Engineer: A binder at this site has to cover nonpolar side chains while accommodating the charges and backbone groups around them. The target is UPF0102 protein A2298_04465, from unclassified Gammaproteobacteria.

Target sequence, possibly a single domain: MQTIGSQAESKALAFLKTQGLKLLERNFRCKLGEIDLIMQDKDFTVFVEVKYRKIINFGEPVETVTKSKQRKIIKAATFYLQQKDLFDKVPCRFDVVGILDDGQINWIKDAFIMG

Starting minibinder: SEEERQELLIFFALSANEVHRTVPDPRLREEMVDALRAIARAGVDPDLVRAFERRFAGHPRVVRAVRAQAEEFHRRR

Backbone model:
Amino acid sequence: MQTIGSQAESKALAFLKTQGLKLLERNFRCKLGEIDLIMQDKDFTVFVEVKYRKIINFGEPVETVTKSKQRKIIKAATFYLQQKDLFDKVPCRFDVVGILDDGQINWIKDAFIMG
Amino acid sequence: SEEERQELLIFFALSANEVHRTVPDPRLREEMVDALRAIARAGVDPDLVRAFERRFAGHPRVVRAVRAQAEEFHRRR
């Protein structure tokens, strides 16, 4: 049985693949945090947060990822890179993919860069 | 402590990421990353950060990123 969140992640994954990205890992979890999708875009390792949104909701797609959540994602990403022996060896970025309830997709590249 | 270790890793990871994103010369990248690793091992010593800024002044995007991450590290302590 698929949850709404799992369906949104599957839709985001399918979309990103049509954009040329390759899946590295899905639903990565560690004690420091979680990452919905980890993708490869050329030489970039891309950490993706997927958000499901109703069309009638007002809010900033990128800014709805709180600073606290951003730091958890960054911590989990560093742990992932260490596990893969890629820490300090590859460029990375953090993306947000918004899935609207009508199926529209809003992809924000480099959604939270250091501040 | 574990919390400080995590903050040191974040300093290093984000600073090194800027190097990888903006510096095309692989030998220079390695040199910068080695210096950043030493800074992290020293607890983000402000004197070492300033030395980094002087040594790599020709790369202002990296210098600004490193300064910002060092300031964030010390703000959170």

Analyst: All structures and binding effects here are computed by a model rather than measured. Each mutant is made from and compared with the reference, the best design so far. Substitutions are always in the binder.

Engineer: What does N17→F, in helix 1, do?

Analyst: Computed binding goes down sharply. N17 rests against target C92 and hydrogen-bonds to its backbone, whereas the mutant has no reliable bound arrangement. Phenylalanine cannot make that side-chain bond and may be too bulky.

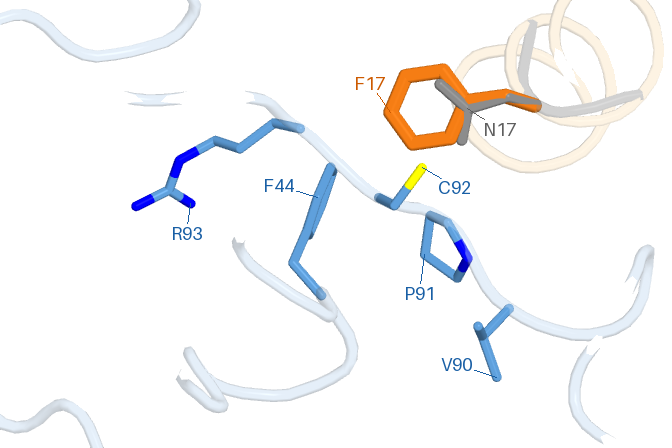
N17→F overlaid on the reference pose near target F44 and V90 to R93, with the old side chain gray, the new one orange and target residues blue. Dashes in these pictures mark polar contacts in a single prediction; the text counts only contacts that most of the models share.

Engineer: And R76→Y, in helix 4?

Analyst: It is predicted to be neutral. R76 lies against target R71, a like charge, and tyrosine makes no lasting contact. Binder E72 loses its salt bridge to R71, while binder L14 and Q69 reach target M114, so gains and losses may cancel.

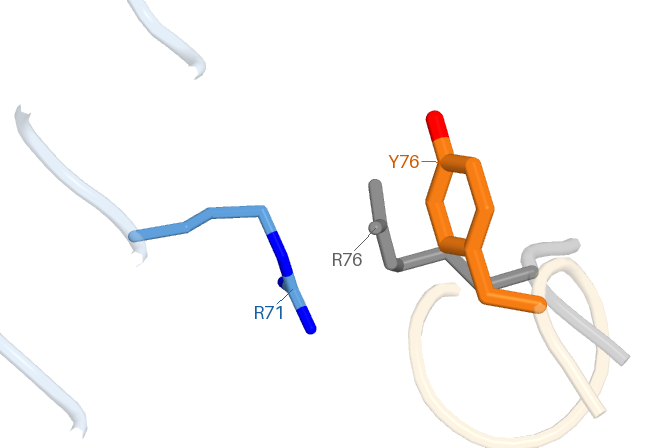
R76→Y beside target R71.

Engineer: What about E7→P, F12→Y and N17→T, all in helix 1?

Analyst: That mutant comes out far behind in the prediction and cannot be placed confidently. In the reference, E7 pairs with target R71 and F12 touches target F87 and D88. Proline may disturb the helix, or threonine may miss the backbone that N17 reaches.

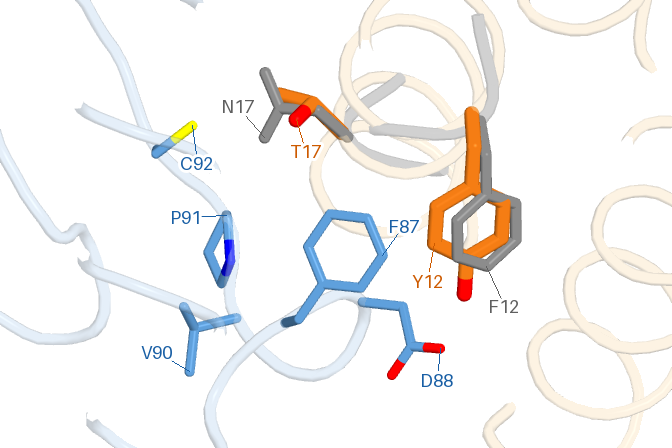
F12→Y and N17→T overlaid on the reference pose near target F87, D88 and C92.

Engineer: Take E7→D, E18→M and R76→K.

Analyst: Computed binding is essentially unchanged, so the starting design remains the reference. The shorter D7 loses target R71, as does binder E72, and K76 keeps a like charge nearby. M18, in helix 1, gives up a marginal contact with target M114. The salt bridges to R71 look dispensable.

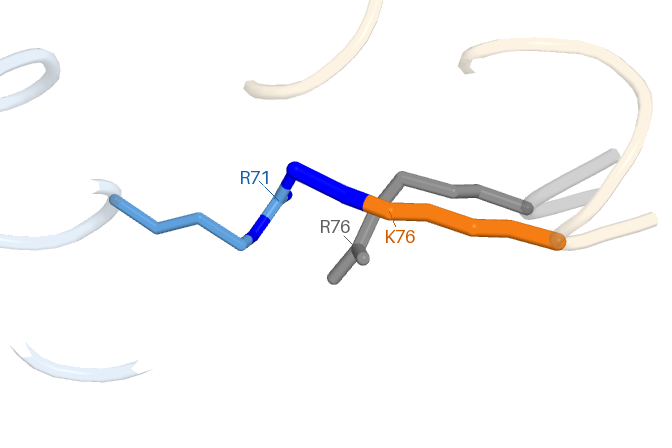
R76→K beside target R71.

Engineer: How do A13→F, H59→Q and H74→Y fare?

Analyst: Computed binding goes up greatly, and all three enter the reference. In helix 1, A13 touched only target F87, but F13 reaches target I74, T78, L81, F87, C92 and F94. Positions 59, in a loop, and 74, in helix 4, have no stable contact before or after. Filling that largely nonpolar pocket is the likely cause, although this mutant does not isolate it.

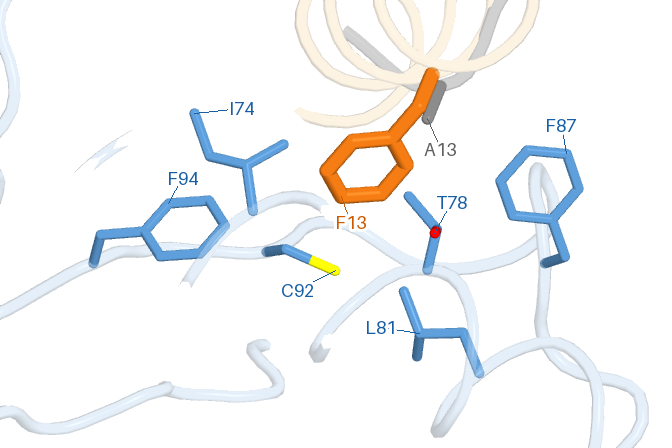
A13→F among target I74, T78, L81, F87, C92 and F94.

Engineer: What happens with N17→D?

Analyst: It is predicted to be strongly deleterious, leaving no trustworthy pose. Aspartate is about the size of asparagine but is charged and lacks its hydrogen-bond donor. That suggests the backbone of target C92 needs the amide's chemistry as well as its shape.

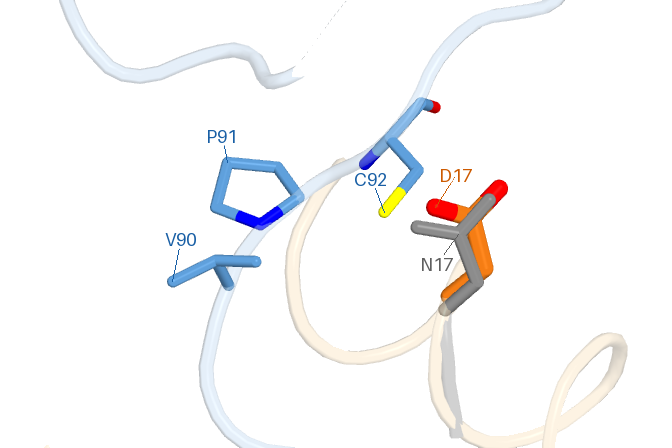
N17→D overlaid on the reference pose near target V90, P91 and C92.

Engineer: And E7→K, L9→K and F13→L?

Analyst: Computed binding goes down steeply. Within the target pocket, L13 keeps only F87 and C92. K7 loses target R71, while K9, in helix 1, stays on target F87 and adds a hydrogen bond to Q82. Since losing the E7 salt bridge was tolerated earlier, an underfilled pocket is a plausible cause.

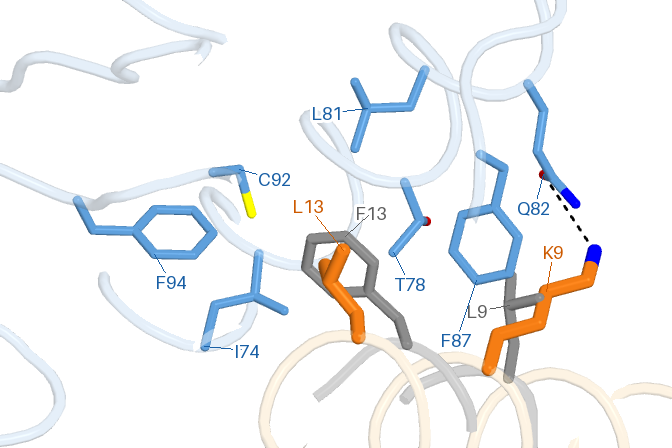
F13→L and L9→K near target Q82, F87, C92 and F94.

Engineer: What about F13→V, L14→W and R76→E?

Analyst: They come out far behind in the prediction. V13 retains just target F87, and E76 only grazes target R71. L14, in helix 1, touched target I74 and M114; W14 enters the pocket and hydrogen-bonds to target T78. Binder I10 shifts off target R71, I74 and K75, so filling the pocket from the neighbouring position may displace the helix.

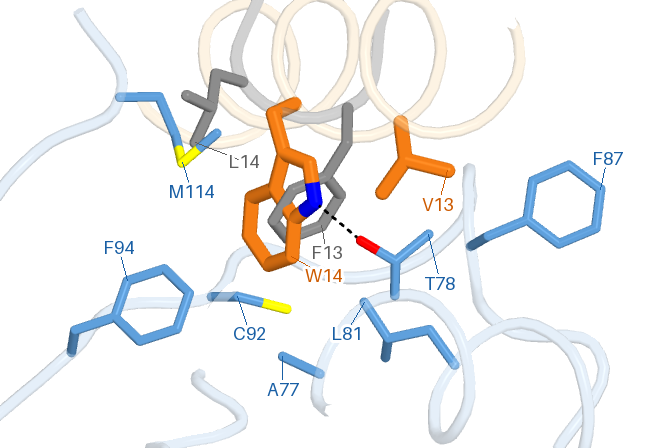
L14→W and F13→V near target T78, L81, F87, F94 and M114.

Engineer: Consider L14→F, R21→S and R76→W.

Analyst: The combination is predicted to be highly deleterious, with no dependable placement. R21, in helix 1, lies against target F44 and P91, bonds to the C92 backbone and pairs with D110. Serine is probably too short to replace it, though either new ring could also interfere.

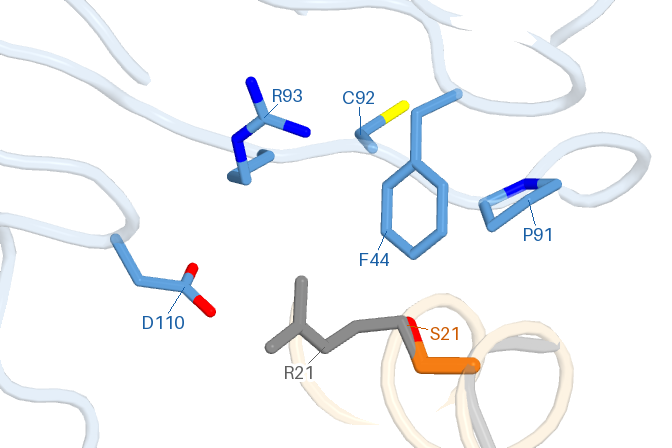
R21→S overlaid on the reference pose near target F44, P91, C92 and D110.

Engineer: What do Q6→F, I10→Q and H20→Y do in helix 1?

Analyst: Computed binding goes far down, and the pose becomes uncertain. In the reference, Q6 touches target L32, I10 covers target R71, I74 and K75, and H20 lies along the target's D88 to P91 loop, bonding to its backbone. A polar residue at 10 may suit that packing poorly, but the effects cannot be separated.

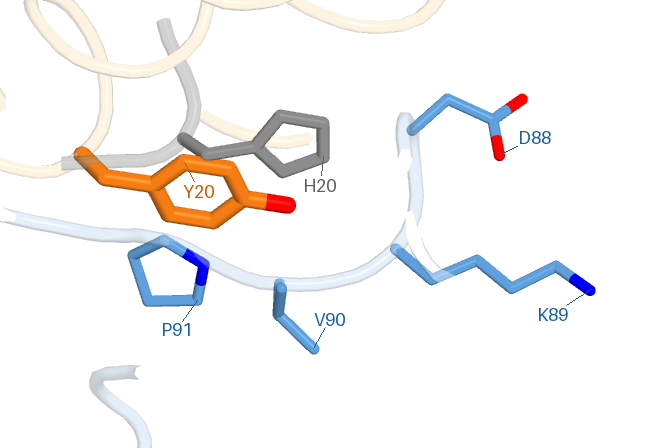
H20→Y beside target D88, K89, V90 and P91.

Engineer: And L9→F, R21→K and Q69→W?

Analyst: This mutant comes out far behind in the prediction. F9 adds target T78, and W69, in helix 4, turns a glancing contact with target M114 into a firm one. K21 keeps target F44 and D110 but loses P91 and the C92 backbone bond, so charge alone may not replace arginine's branched set of donors.

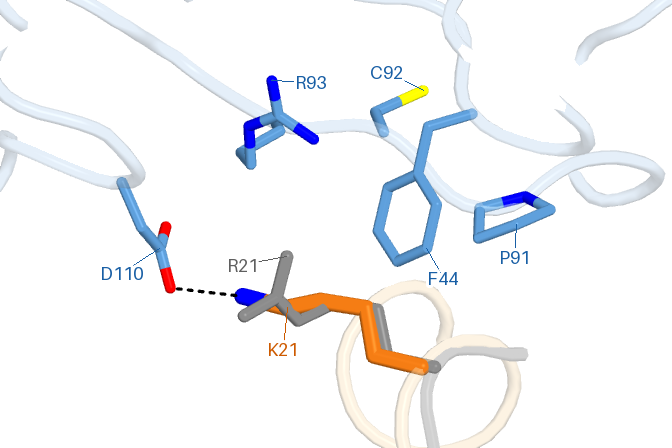
R21→K near target F44, P91, C92 and D110.

Engineer: What about F12→S, R21→P and A68→G?

Analyst: They are predicted to be very deleterious. S12 hardly reaches target F87 and D88, and P21 keeps only target F44. Position 68, in helix 4, has no lasting contact either way. Besides the lost bonds at 21, proline and glycine may destabilize their helices.

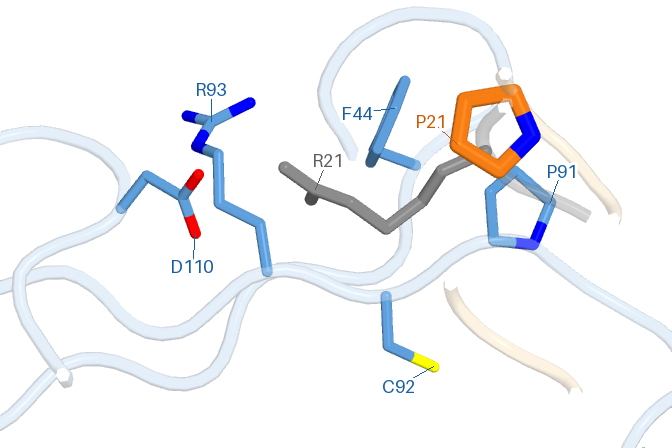
R21→P near target F44, P91, C92 and D110.

Engineer: How do I10→L, R37→Y and R76→S compare?

Analyst: Computed binding goes down sharply. L10 keeps target I74 and K75 but loses R71, as does S76. In helix 2, Y37 gives up arginine's salt bridge to target D88. Position 76 tolerated change earlier, which points tentatively to that bridge or to isoleucine's shape.

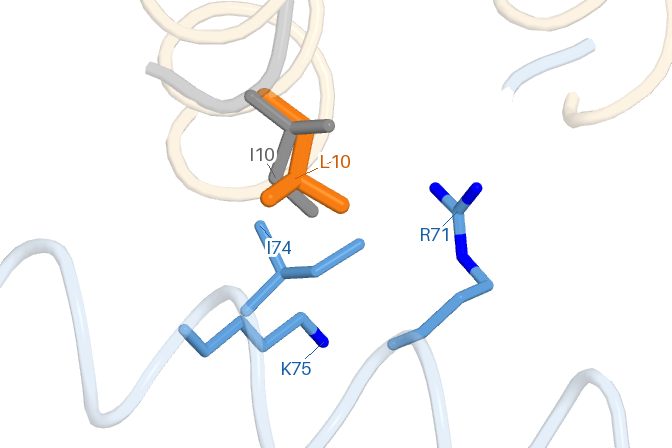
I10→L beside target R71, I74 and K75.

Engineer: Take F13→H, H20→W and E72→D.

Analyst: The mutant comes out far behind in the prediction. H13 hydrogen-bonds to target T78 but loses I74, C92 and F94. W20 preserves most loop contacts, and D72, in helix 4, gains a salt bridge to target R71. A smaller, polar ring probably serves the pocket poorly.

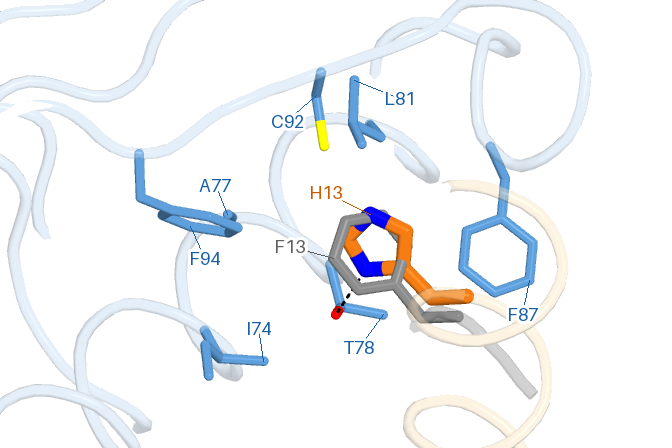
F13→H among target I74, T78, L81, F87, C92 and F94.

Engineer: And Q6→F, E7→W and L9→R?

Analyst: Computed binding goes down, though less steeply. F6 trades target L32 for K75, W7 replaces the salt bridge to target R71 with packing, and R9 adds hydrogen bonds to target T78 and Q82. Binder I10 loses its packing, perhaps crowded out by these larger neighbours.

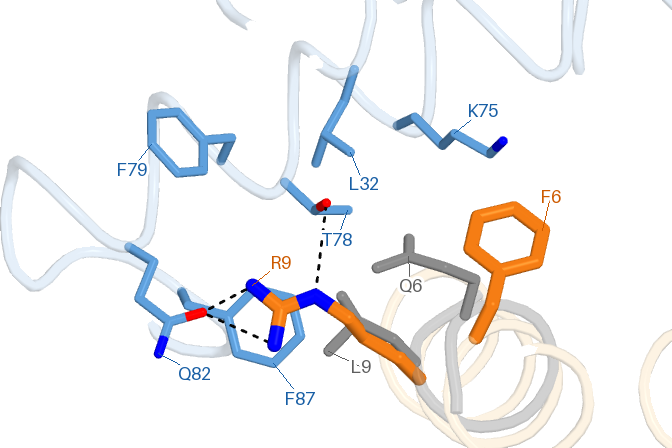
L9→R and Q6→F near target L32, K75, T78, Q82 and F87.

Engineer: What does F12→R do?

Analyst: It is predicted to be beneficial and joins the reference. R12 still lies against target F87 and now forms a salt bridge with D88. Binder A16 also reaches D88, while binder L14, H20 and R21 shed some packing. A bulky nonpolar ring may simply be a poor neighbour for that acid, so the gain need not come from the bridge.

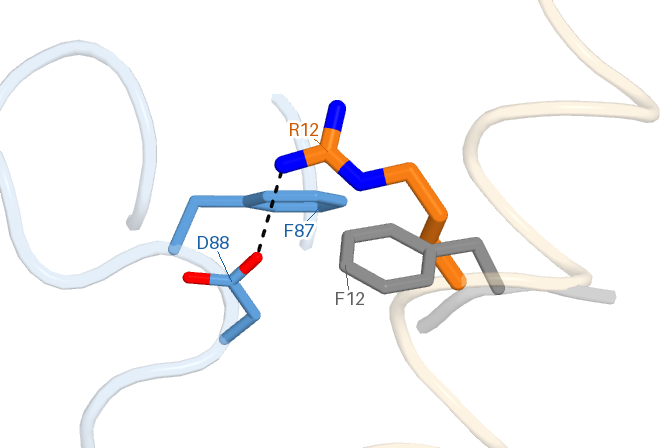
F12→R beside target F87 and D88.

Engineer: What about L9→N, H20→Y and R37→V?

Analyst: Together they are predicted to be strongly deleterious. N9 keeps target F87 but loses Q82, Y20 retains the loop contacts, and V37 cannot form a salt bridge with target D88. Removing R37 is again a suspect, though never tested alone.

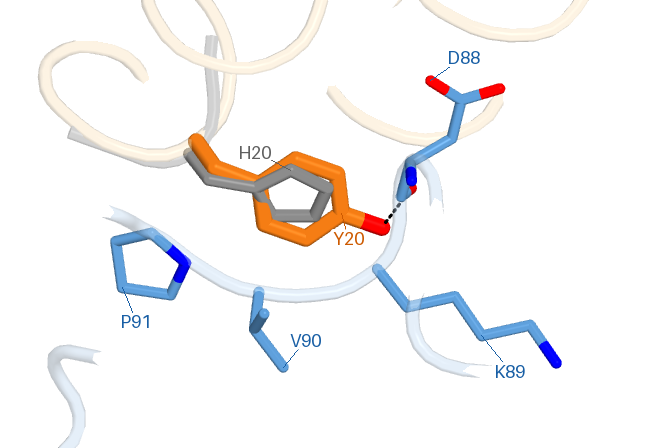
H20→Y against target D88, K89, V90 and P91.

Engineer: And F13→K, R37→Y and Q69→E?

Analyst: Computed binding goes down a long way. K13 bonds to the backbone of target F87 and V90 but abandons I74, T78 and F94. Y37 loses target D88, and E69 loses glutamine's bond to the backbone of target M114. Placing a charge in the nonpolar pocket probably adds to those costs.

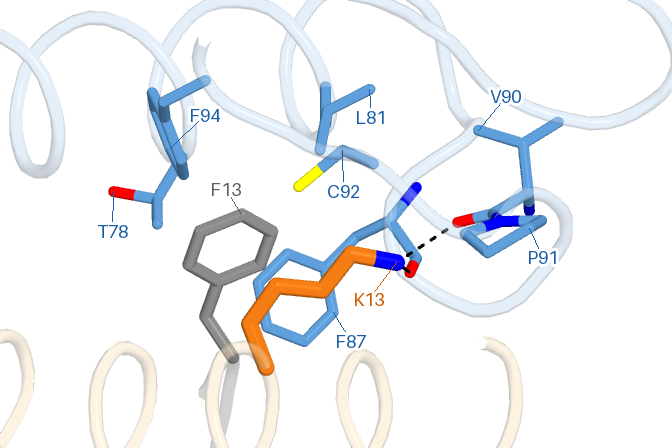
F13→K among target T78, L81, F87, V90, C92 and F94.

Engineer: What happens with R12→A?

Analyst: It is predicted to be neutral, so R12 stays. Alanine keeps target F87 without the salt bridge to D88. This suggests that the earlier gain owed more to removing phenylalanine than to adding a charge.

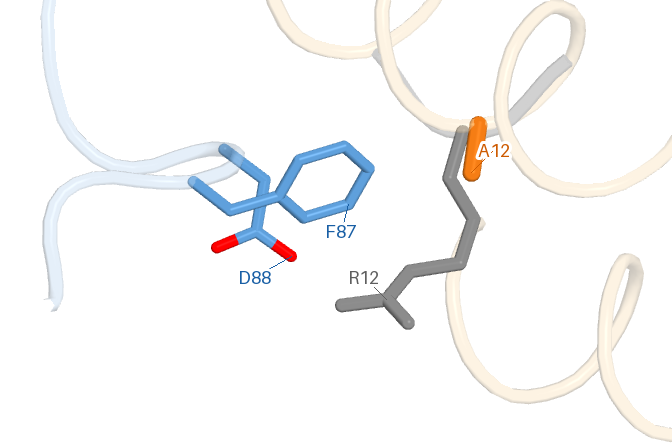
R12→A beside target F87 and D88.

Engineer: Which design is best overall?

Analyst: The one carrying F12→R, A13→F, H59→Q and H74→Y. It comes out far ahead of the start in the prediction, with a confidently modelled interface.

Its sequence: SEEERQELLIFRFLSANEVHRTVPDPRLREEMVDALRAIARAGVDPDLVRAFERRFAGQPRVVRAVRAQAEEFYRRR

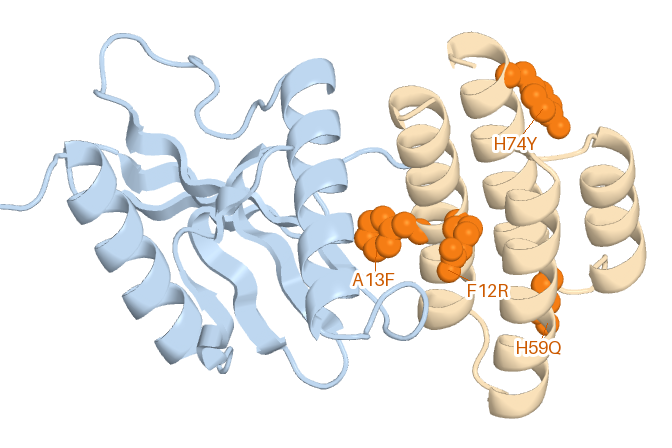
The final complex, with the target pale blue, the binder pale orange and side chains that differ from the start as orange spheres.

Engineer: So what does this target want from a binder?

Analyst: The predictions favor an interface carried by helix 1, with phenylalanine at 13 filling the pocket around target L81, F87 and F94, and asparagine at 17 bonding to the backbone of target C92. Mutants with several substitutions point, less directly, to arginine at 21 for target C92 and D110, isoleucine at 10 against target I74 and K75, and arginine at 37 for target D88. Binder H20 follows the target's D88 to P91 loop, though other rings can make similar contacts. Position 12 does well with arginine or alanine, and salt bridges to target R71 appear optional.

The predictions argue against smaller or polar residues at 13, replacing the amide at 17, proline in helix 1, and bulky neighbours that displace I10.